# Minibinder design against a branched-chain alpha-keto acid dehydrogenase beta chain

This site posed a problem of mixed chemistry: a binder had to accommodate acidic loops, neighbouring basic side chains, exposed backbone and scattered hydrophobic groups all at once. The target was the beta chain of a bacterial branched-chain alpha-keto acid dehydrogenase E1 component, and the binder was a 78-residue helical miniprotein. All structures and changes in binding were computed, and none was confirmed by measurement.

Target sequence: MPDEPYTIELGKADIKRIGDDLTIVSYGLGVHWALEVAETLSKEGAEIEVLDLCSLIPWDKQAVLSSIRKTNRAVILHEANLTGGIGAEIAAVIAEEGFTDLDAPVMRLASLDTPIPFNKQMEQHIYWPKDHLPEKVRRVLEF

Starting binder: MEEFERLMREAAESGKPKLEIRRIKKTIIEALREYDKRKGVSEKEATNHVFDIREIYYDFYGISAAFLNENRRRFRNR

Each mutant was made from, and compared with, the current lead, initially the starting binder.

## 1. F51Y+Y58H+F75M

Binder Phe51 rested against target Thr100, Tyr58 hydrogen-bonded to target Arg73 and Asp103, and Phe75 covered target Phe99 and Thr100. With these substitutions, the modelled binder plausibly bound much worse. Tyr51 and His58 only grazed the target, and Met75 had no stable partner. Weakening several aromatic contacts together probably explained the loss.

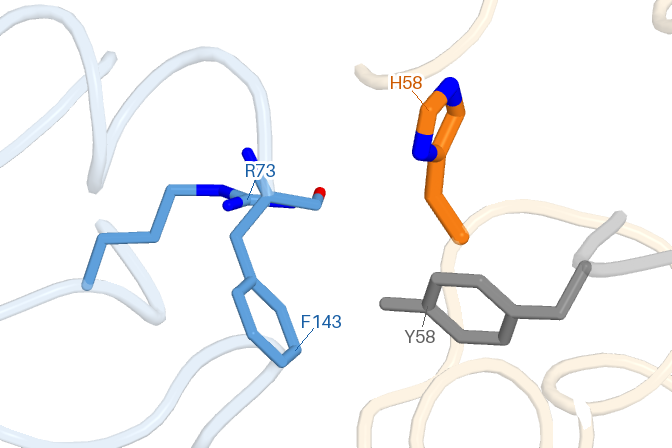
Y58H near target Arg73 and Phe143, with the old binder laid onto the new pose (old side chain gray, new orange, target residues blue). These views use one predicted model apiece and draw its polar contacts as dashes; the description keeps to bonds found in a majority of the models.

## 2. I63V+F67Y+R78F

Binder Ile63 touched target Phe143, Phe67 lay across target Leu102 to Pro105 and Phe143, and Arg78 leaned on target Phe99. The combination was predicted to disfavor binding. Val63 and Tyr67 kept the same partners, but Phe78 scarcely reached Phe99. That weakened contact may have mattered, though no substitution was isolated.

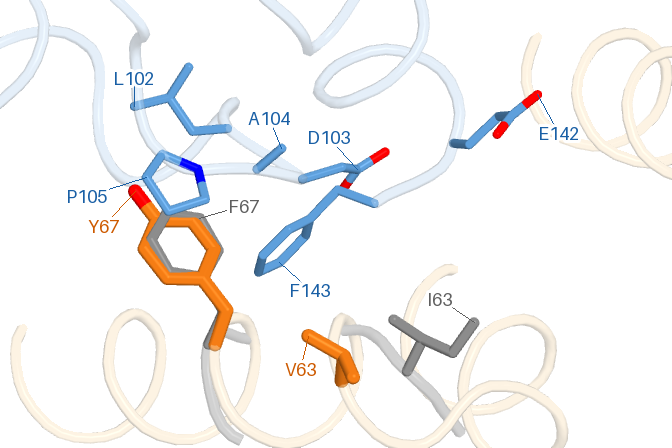
F67Y and I63V beside target Leu102 to Pro105, Glu142 and Phe143.

## 3. S64F

Binder Ser64, in a loop, hydrogen-bonded to the backbone of target Asp103 and Phe143. With S64F, the binder was expected to bind far less tightly. No reliable pose emerged, suggesting that a bulky ring did not fit where the loop approached the target.

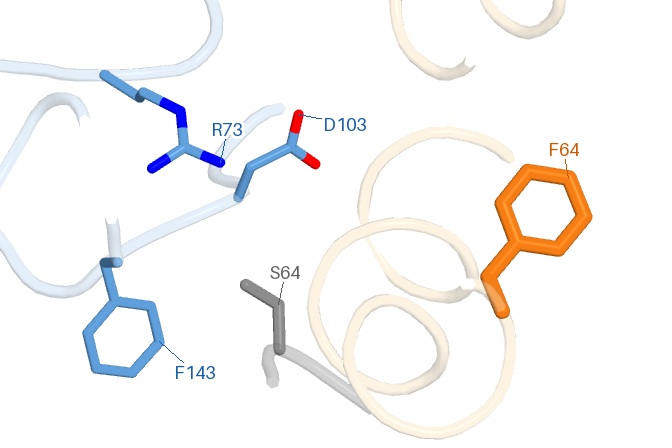
S64F laid onto the earlier pose, near target Arg73, Asp103 and Phe143.

## 4. K26Y

Binder Lys26, in helix 2, lay against target Asp20 and Lys70. K26Y made for a better predicted binder and became the current lead. Tyr26 kept the Lys70 contact, and binder Lys25 gained a hydrogen bond to target Asn72. A neutral ring may have suited the positively charged Lys70 better.

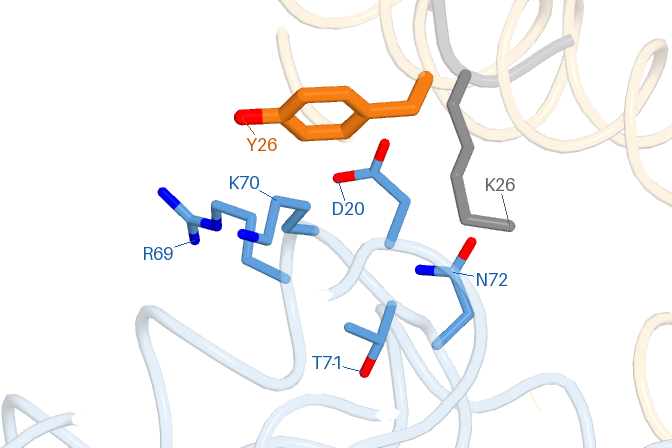
K26Y beside target Asp20 and Arg69 to Asn72.

## 5. K39E+N48S

Neither binder Lys39 nor Asn48 had a lasting target contact. This mutant plausibly bound worse, according to the prediction. The new side chains also stayed clear, while binder Tyr58 gained a hydrogen bond to target Arg73 and Ser64 lost its packing against target Phe143. These contacts offered no clear explanation.

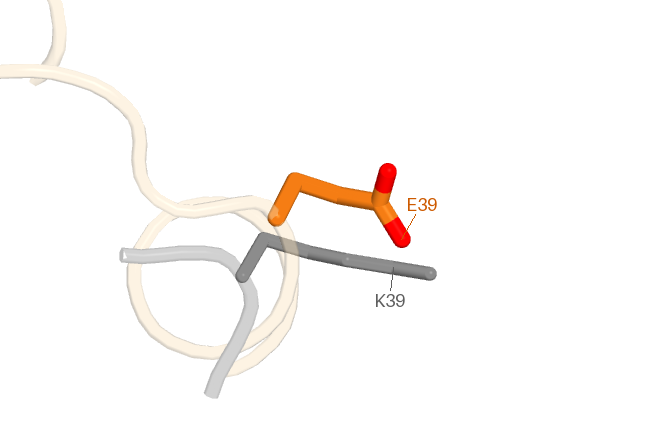
K39E, with no target residue close enough to draw.

## 6. S64L+R78I

Binder Ser64 bonded to the backbone of target Asp103 and Phe143, and Arg78 touched target Phe99. The pair strongly disfavored binding in the model, and no dependable pose was found. Given the S64F result, hydrophobic bulk at position 64 was the likelier cause.

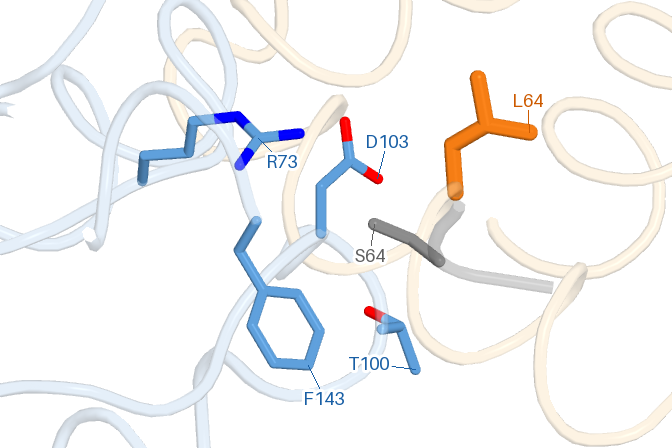
S64L laid onto the earlier pose, near target Arg73, Thr100, Asp103 and Phe143.

## 7. F51M+R54A+F67V

Binder Phe51 touched target Thr100, and Phe67 covered target Leu102 to Pro105. Binder Arg54 formed a salt bridge with target Asp103 and bonded to the backbone of Thr100 and Leu102. Binding was expected to be far weaker, and the complex could not be modelled reliably. Removing polar anchoring and aromatic packing together probably left too little to hold this loop.

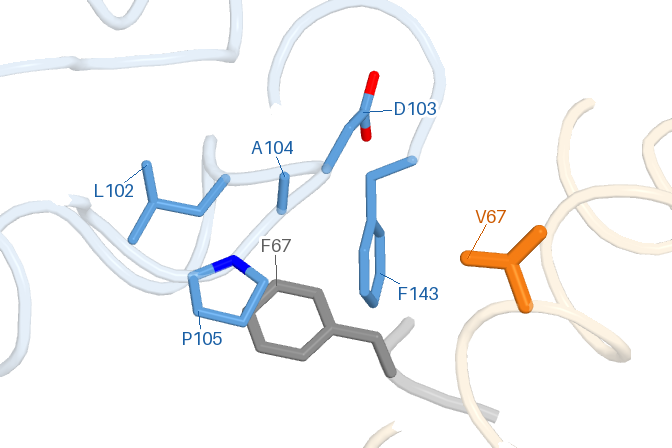
F67V laid onto the earlier pose, near target Leu102 to Pro105 and Phe143.

## 8. K25M

Binder Lys25 formed a salt bridge with target Asp103 and a hydrogen bond with target Asn72. K25M made for a much worse predicted binder. Met25 only brushed Asp103, and in this background nothing appeared to compensate for the lost polar contacts.

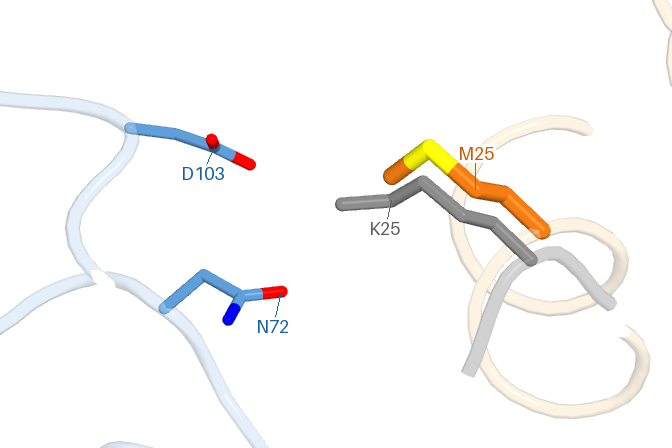
K25M beside target Asn72 and Asp103.

## 9. Y26K+K39E+S64D

Binder Tyr26 touched target Lys70, Lys39 had no stable partner, and Ser64 bonded to the backbone of target Asp103 and Phe143. The modelled mutant plausibly bound better and became the current lead.

The restored Lys26 now formed a salt bridge with target Asp21 and bonded to the Asp20 backbone, while binder Tyr58 settled against target Phe143. Neither Glu39 nor Asp64 held a contact, so the serine's hydrogen bonds were evidently dispensable here. Credit could not be assigned to any one substitution.

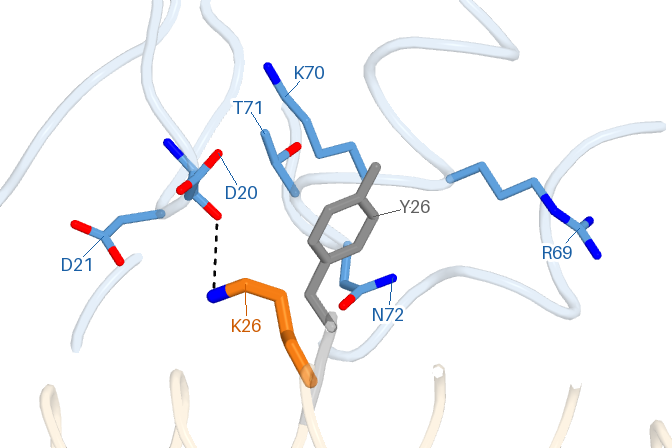
Y26K beside target Asp20, Asp21 and Arg69 to Asn72.

## 10. L19I+R54Y+F67L

Binder Leu19 touched target Asp21 and Ala46, Arg54 paired with target Asp103, and Phe67 covered target Leu102 to Pro105. These substitutions were predicted to disfavor binding strongly. Ile19 kept its partners, but Tyr54 lost the salt bridge despite still bonding to the target's Thr100 backbone, and Leu67 lost steady contact. The latter two changes were the likely causes.

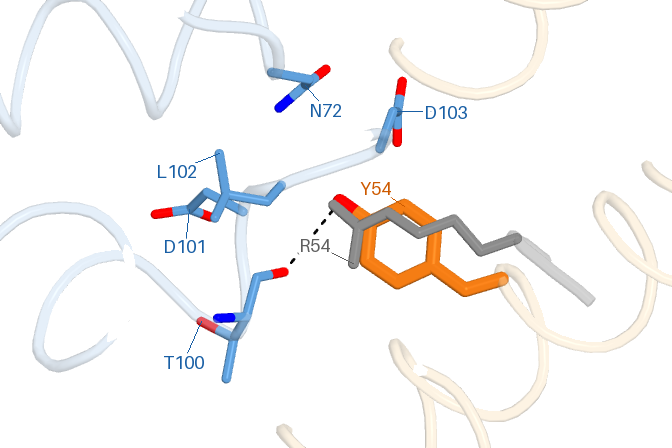
R54Y beside target Asn72 and Thr100 to Asp103.

## 11. K25M

In the current lead, binder Lys25 retained only its salt bridge to target Asp103. With K25M, the binder was expected to bind much less tightly. Met25 hardly reached Asp103, and binder Tyr58 and Ile63 came away from target Phe143. The charge pair apparently mattered in this background too.

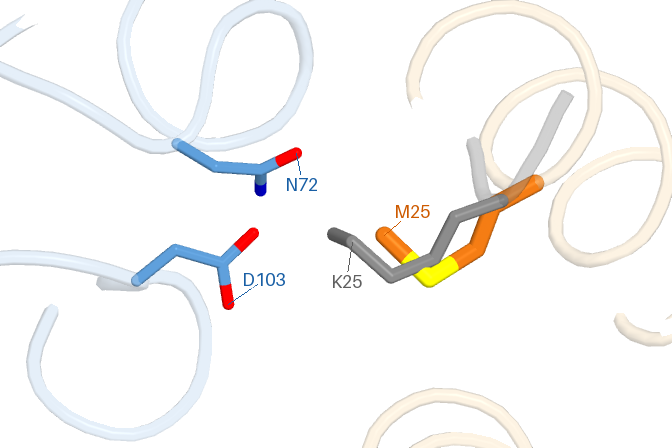
K25M near target Asn72 and Asp103.

## 12. L19A+F67Y+N71S

Binder Leu19 touched target Asp21 and Ala46, Phe67 spanned target Leu102 to Pro105, and Asn71 contacted target Phe99, including a backbone hydrogen bond. The combination made for a far worse predicted binder. Ala19 and Ser71 made only glancing contacts, and Tyr67 lost Leu102. Shortening side chains in separate parts of the interface probably contributed.

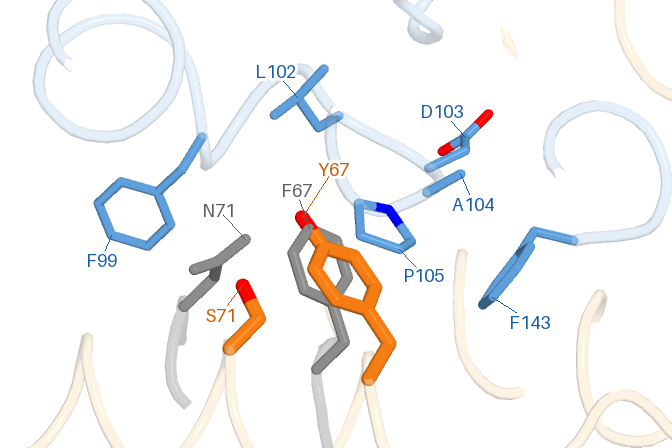
F67Y and N71S near target Phe99, Leu102 to Pro105 and Phe143.

## 13. L19F+K25Q+R54K

Binder Leu19 rested on target Asp21 and Ala46, while Lys25 and Arg54 both paired with target Asp103. In the model, this mutant plausibly bound worse. Phe19 shifted to target Gly45 and Gln25 barely reached Asp103, whereas Lys54 preserved the salt bridge and the bond to the target's Thr100 backbone. Keeping that charge may have limited the damage.

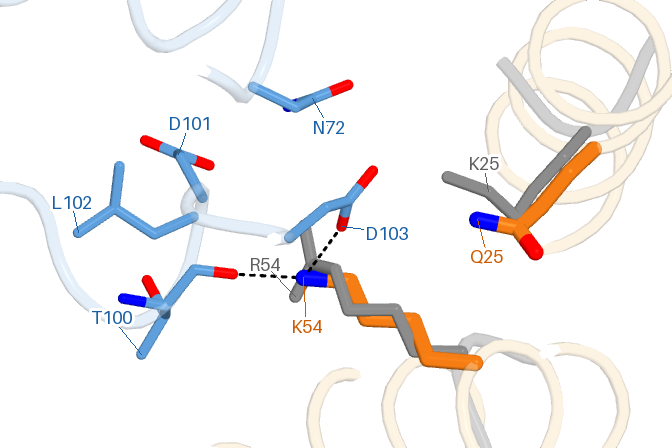
R54K and K25Q beside target Asn72 and Thr100 to Asp103.

## 14. R76E

Binder Arg76, in helix 4, had no persistent target contact. R76E had a roughly neutral influence on predicted binding and was not carried forward. Glu76 found no partner either, which probably explained why reversing the charge mattered so little.

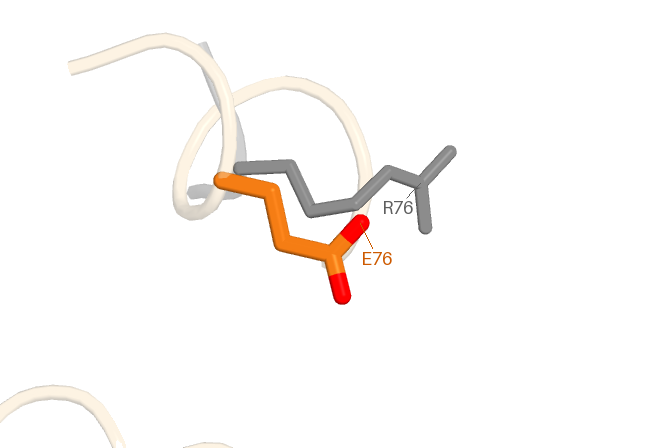
R76E, with no target residue within drawing range.

## 15. Y58K

Binder Tyr58, in helix 3, bonded to the backbone of target Asp103 and lay against Phe143. With Y58K, binding was expected to be far weaker. Lys58 made no lasting contact despite the nearby acid. As with histidine earlier, the replacement seemed unable to match tyrosine's reach and packing surface.

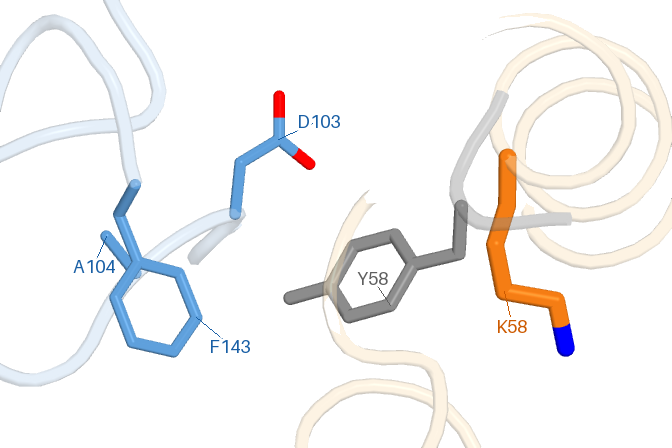
Y58K near target Asp103, Ala104 and Phe143.

## 16. N71D

Binder Asn71 lay against target Phe99 and bonded to its backbone. N71D made for a much worse predicted binder. Asp71 kept the packing but lost the hydrogen bond, and binder Arg74 lost its salt bridge to target Glu96. A carboxylate, unable to donate a hydrogen bond, was probably unwelcome beside this acidic stretch.

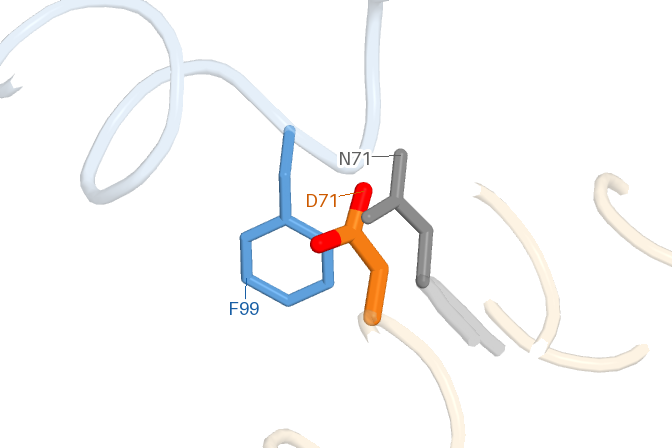
N71D beside target Phe99.

## 17. R22A+F75E

Binder Arg22 bonded to the backbone of target Asp21 and Leu141 but pressed against the like-charged target Arg73. Binder Phe75 covered target Phe99 and Thr100. The computed mutant plausibly bound much worse. Ala22 only skimmed Arg73, and Glu75 had no stable partner. Lost hydrogen bonds and aromatic packing probably outweighed any relief from repulsion.

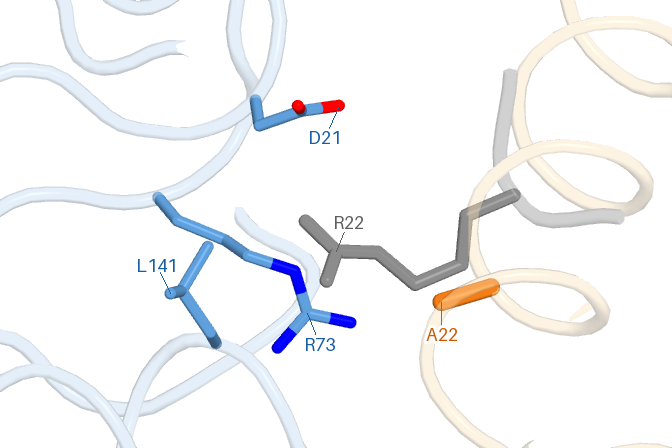
R22A near target Asp21, Arg73 and Leu141.

## 18. R22N+K25M

Binder Arg22 bonded to the backbone of target Asp21 and Leu141 while crowding Arg73, and Lys25 paired with target Asp103. The two substitutions together were predicted to favor binding, and the mutant became the current lead.

Asn22 kept the Leu141 bond without the charge conflict, and Met25 now sat against Asp103. Binder Lys18 gained a hydrogen bond to the target's Phe143 backbone, and Lys26 gained bonds to target Thr71 and Asn72. Since K25M alone had twice fared badly, R22N apparently changed its context, perhaps by letting helix 2 seat differently. R22N was never tried alone.

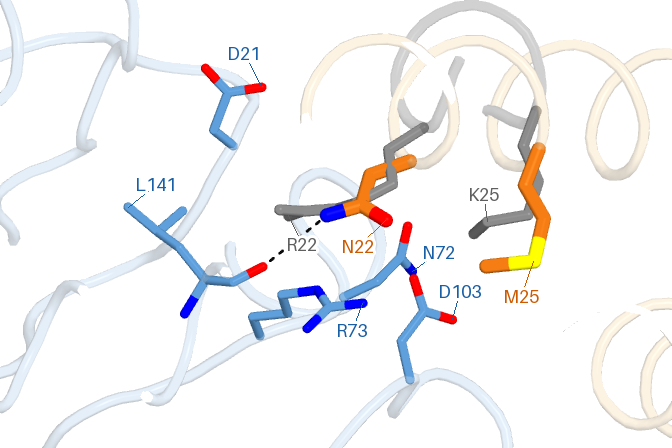
R22N and K25M near target Asp21, Asn72, Arg73, Asp103 and Leu141.

## 19. N22I+R54S+R74V

Binder Asn22 bonded to the backbone of target Leu141, Arg54 gripped target Thr100 to Asp103, and Arg74 touched target Phe99 and the Ala95 backbone. The mutant was expected to bind far less tightly, and no trustworthy pose emerged. Losing polar anchors from three helices at once was the probable cause.

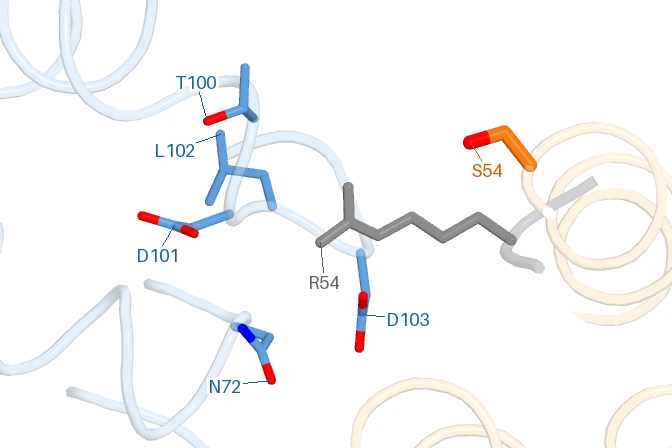
R54S laid onto the earlier pose, near target Asn72 and Thr100 to Asp103.

## The final design

The best design was mutant 18, carrying R22N+K25M+K39E+S64D relative to the start. Its interface was modelled with confidence, and it was predicted to bind far better than the starting binder.

Final binder: MEEFERLMREAAESGKPKLEINRIMKTIIEALREYDKREGVSEKEATNHVFDIREIYYDFYGIDAAFLNENRRRFRNR

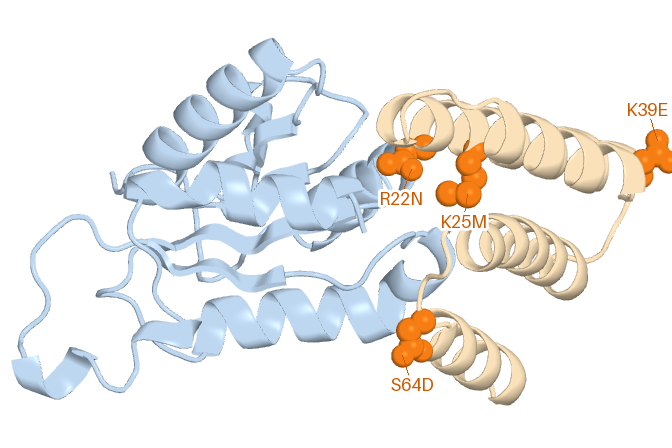
The whole final complex, with the target pale blue, the binder pale orange and side chains that differ from the start as orange spheres.

## What this target wants

The predictions favored a firm hold on target Phe99 to Pro105. Binder position 54 suited a long cation that paired with Asp103 and bonded to the adjacent backbone. Phenylalanines at binder positions 51, 67 and 75 supplied the surrounding packing, although they were only ever replaced alongside other residues. Single substitutions gave clearer support for tyrosine at 58, spanning target Asp103 and Phe143, and for a neutral amide at 71, beside target Phe99.

In binder helix 2, the predictions favored Leu19 against target Asp21 and Ala46, and a neutral hydrogen-bond donor at 22 that reached target Leu141 without repelling Arg73. Binder position 25 preferred lysine while Arg22 remained, and methionine was favored only together with Asn22. Position 26 accepted tyrosine or lysine, depending on the background.

The changes to avoid were hydrophobic bulk at binder position 64, an acid at 71, and combinations that removed the charge at 54 or shrank the aromatic contacts.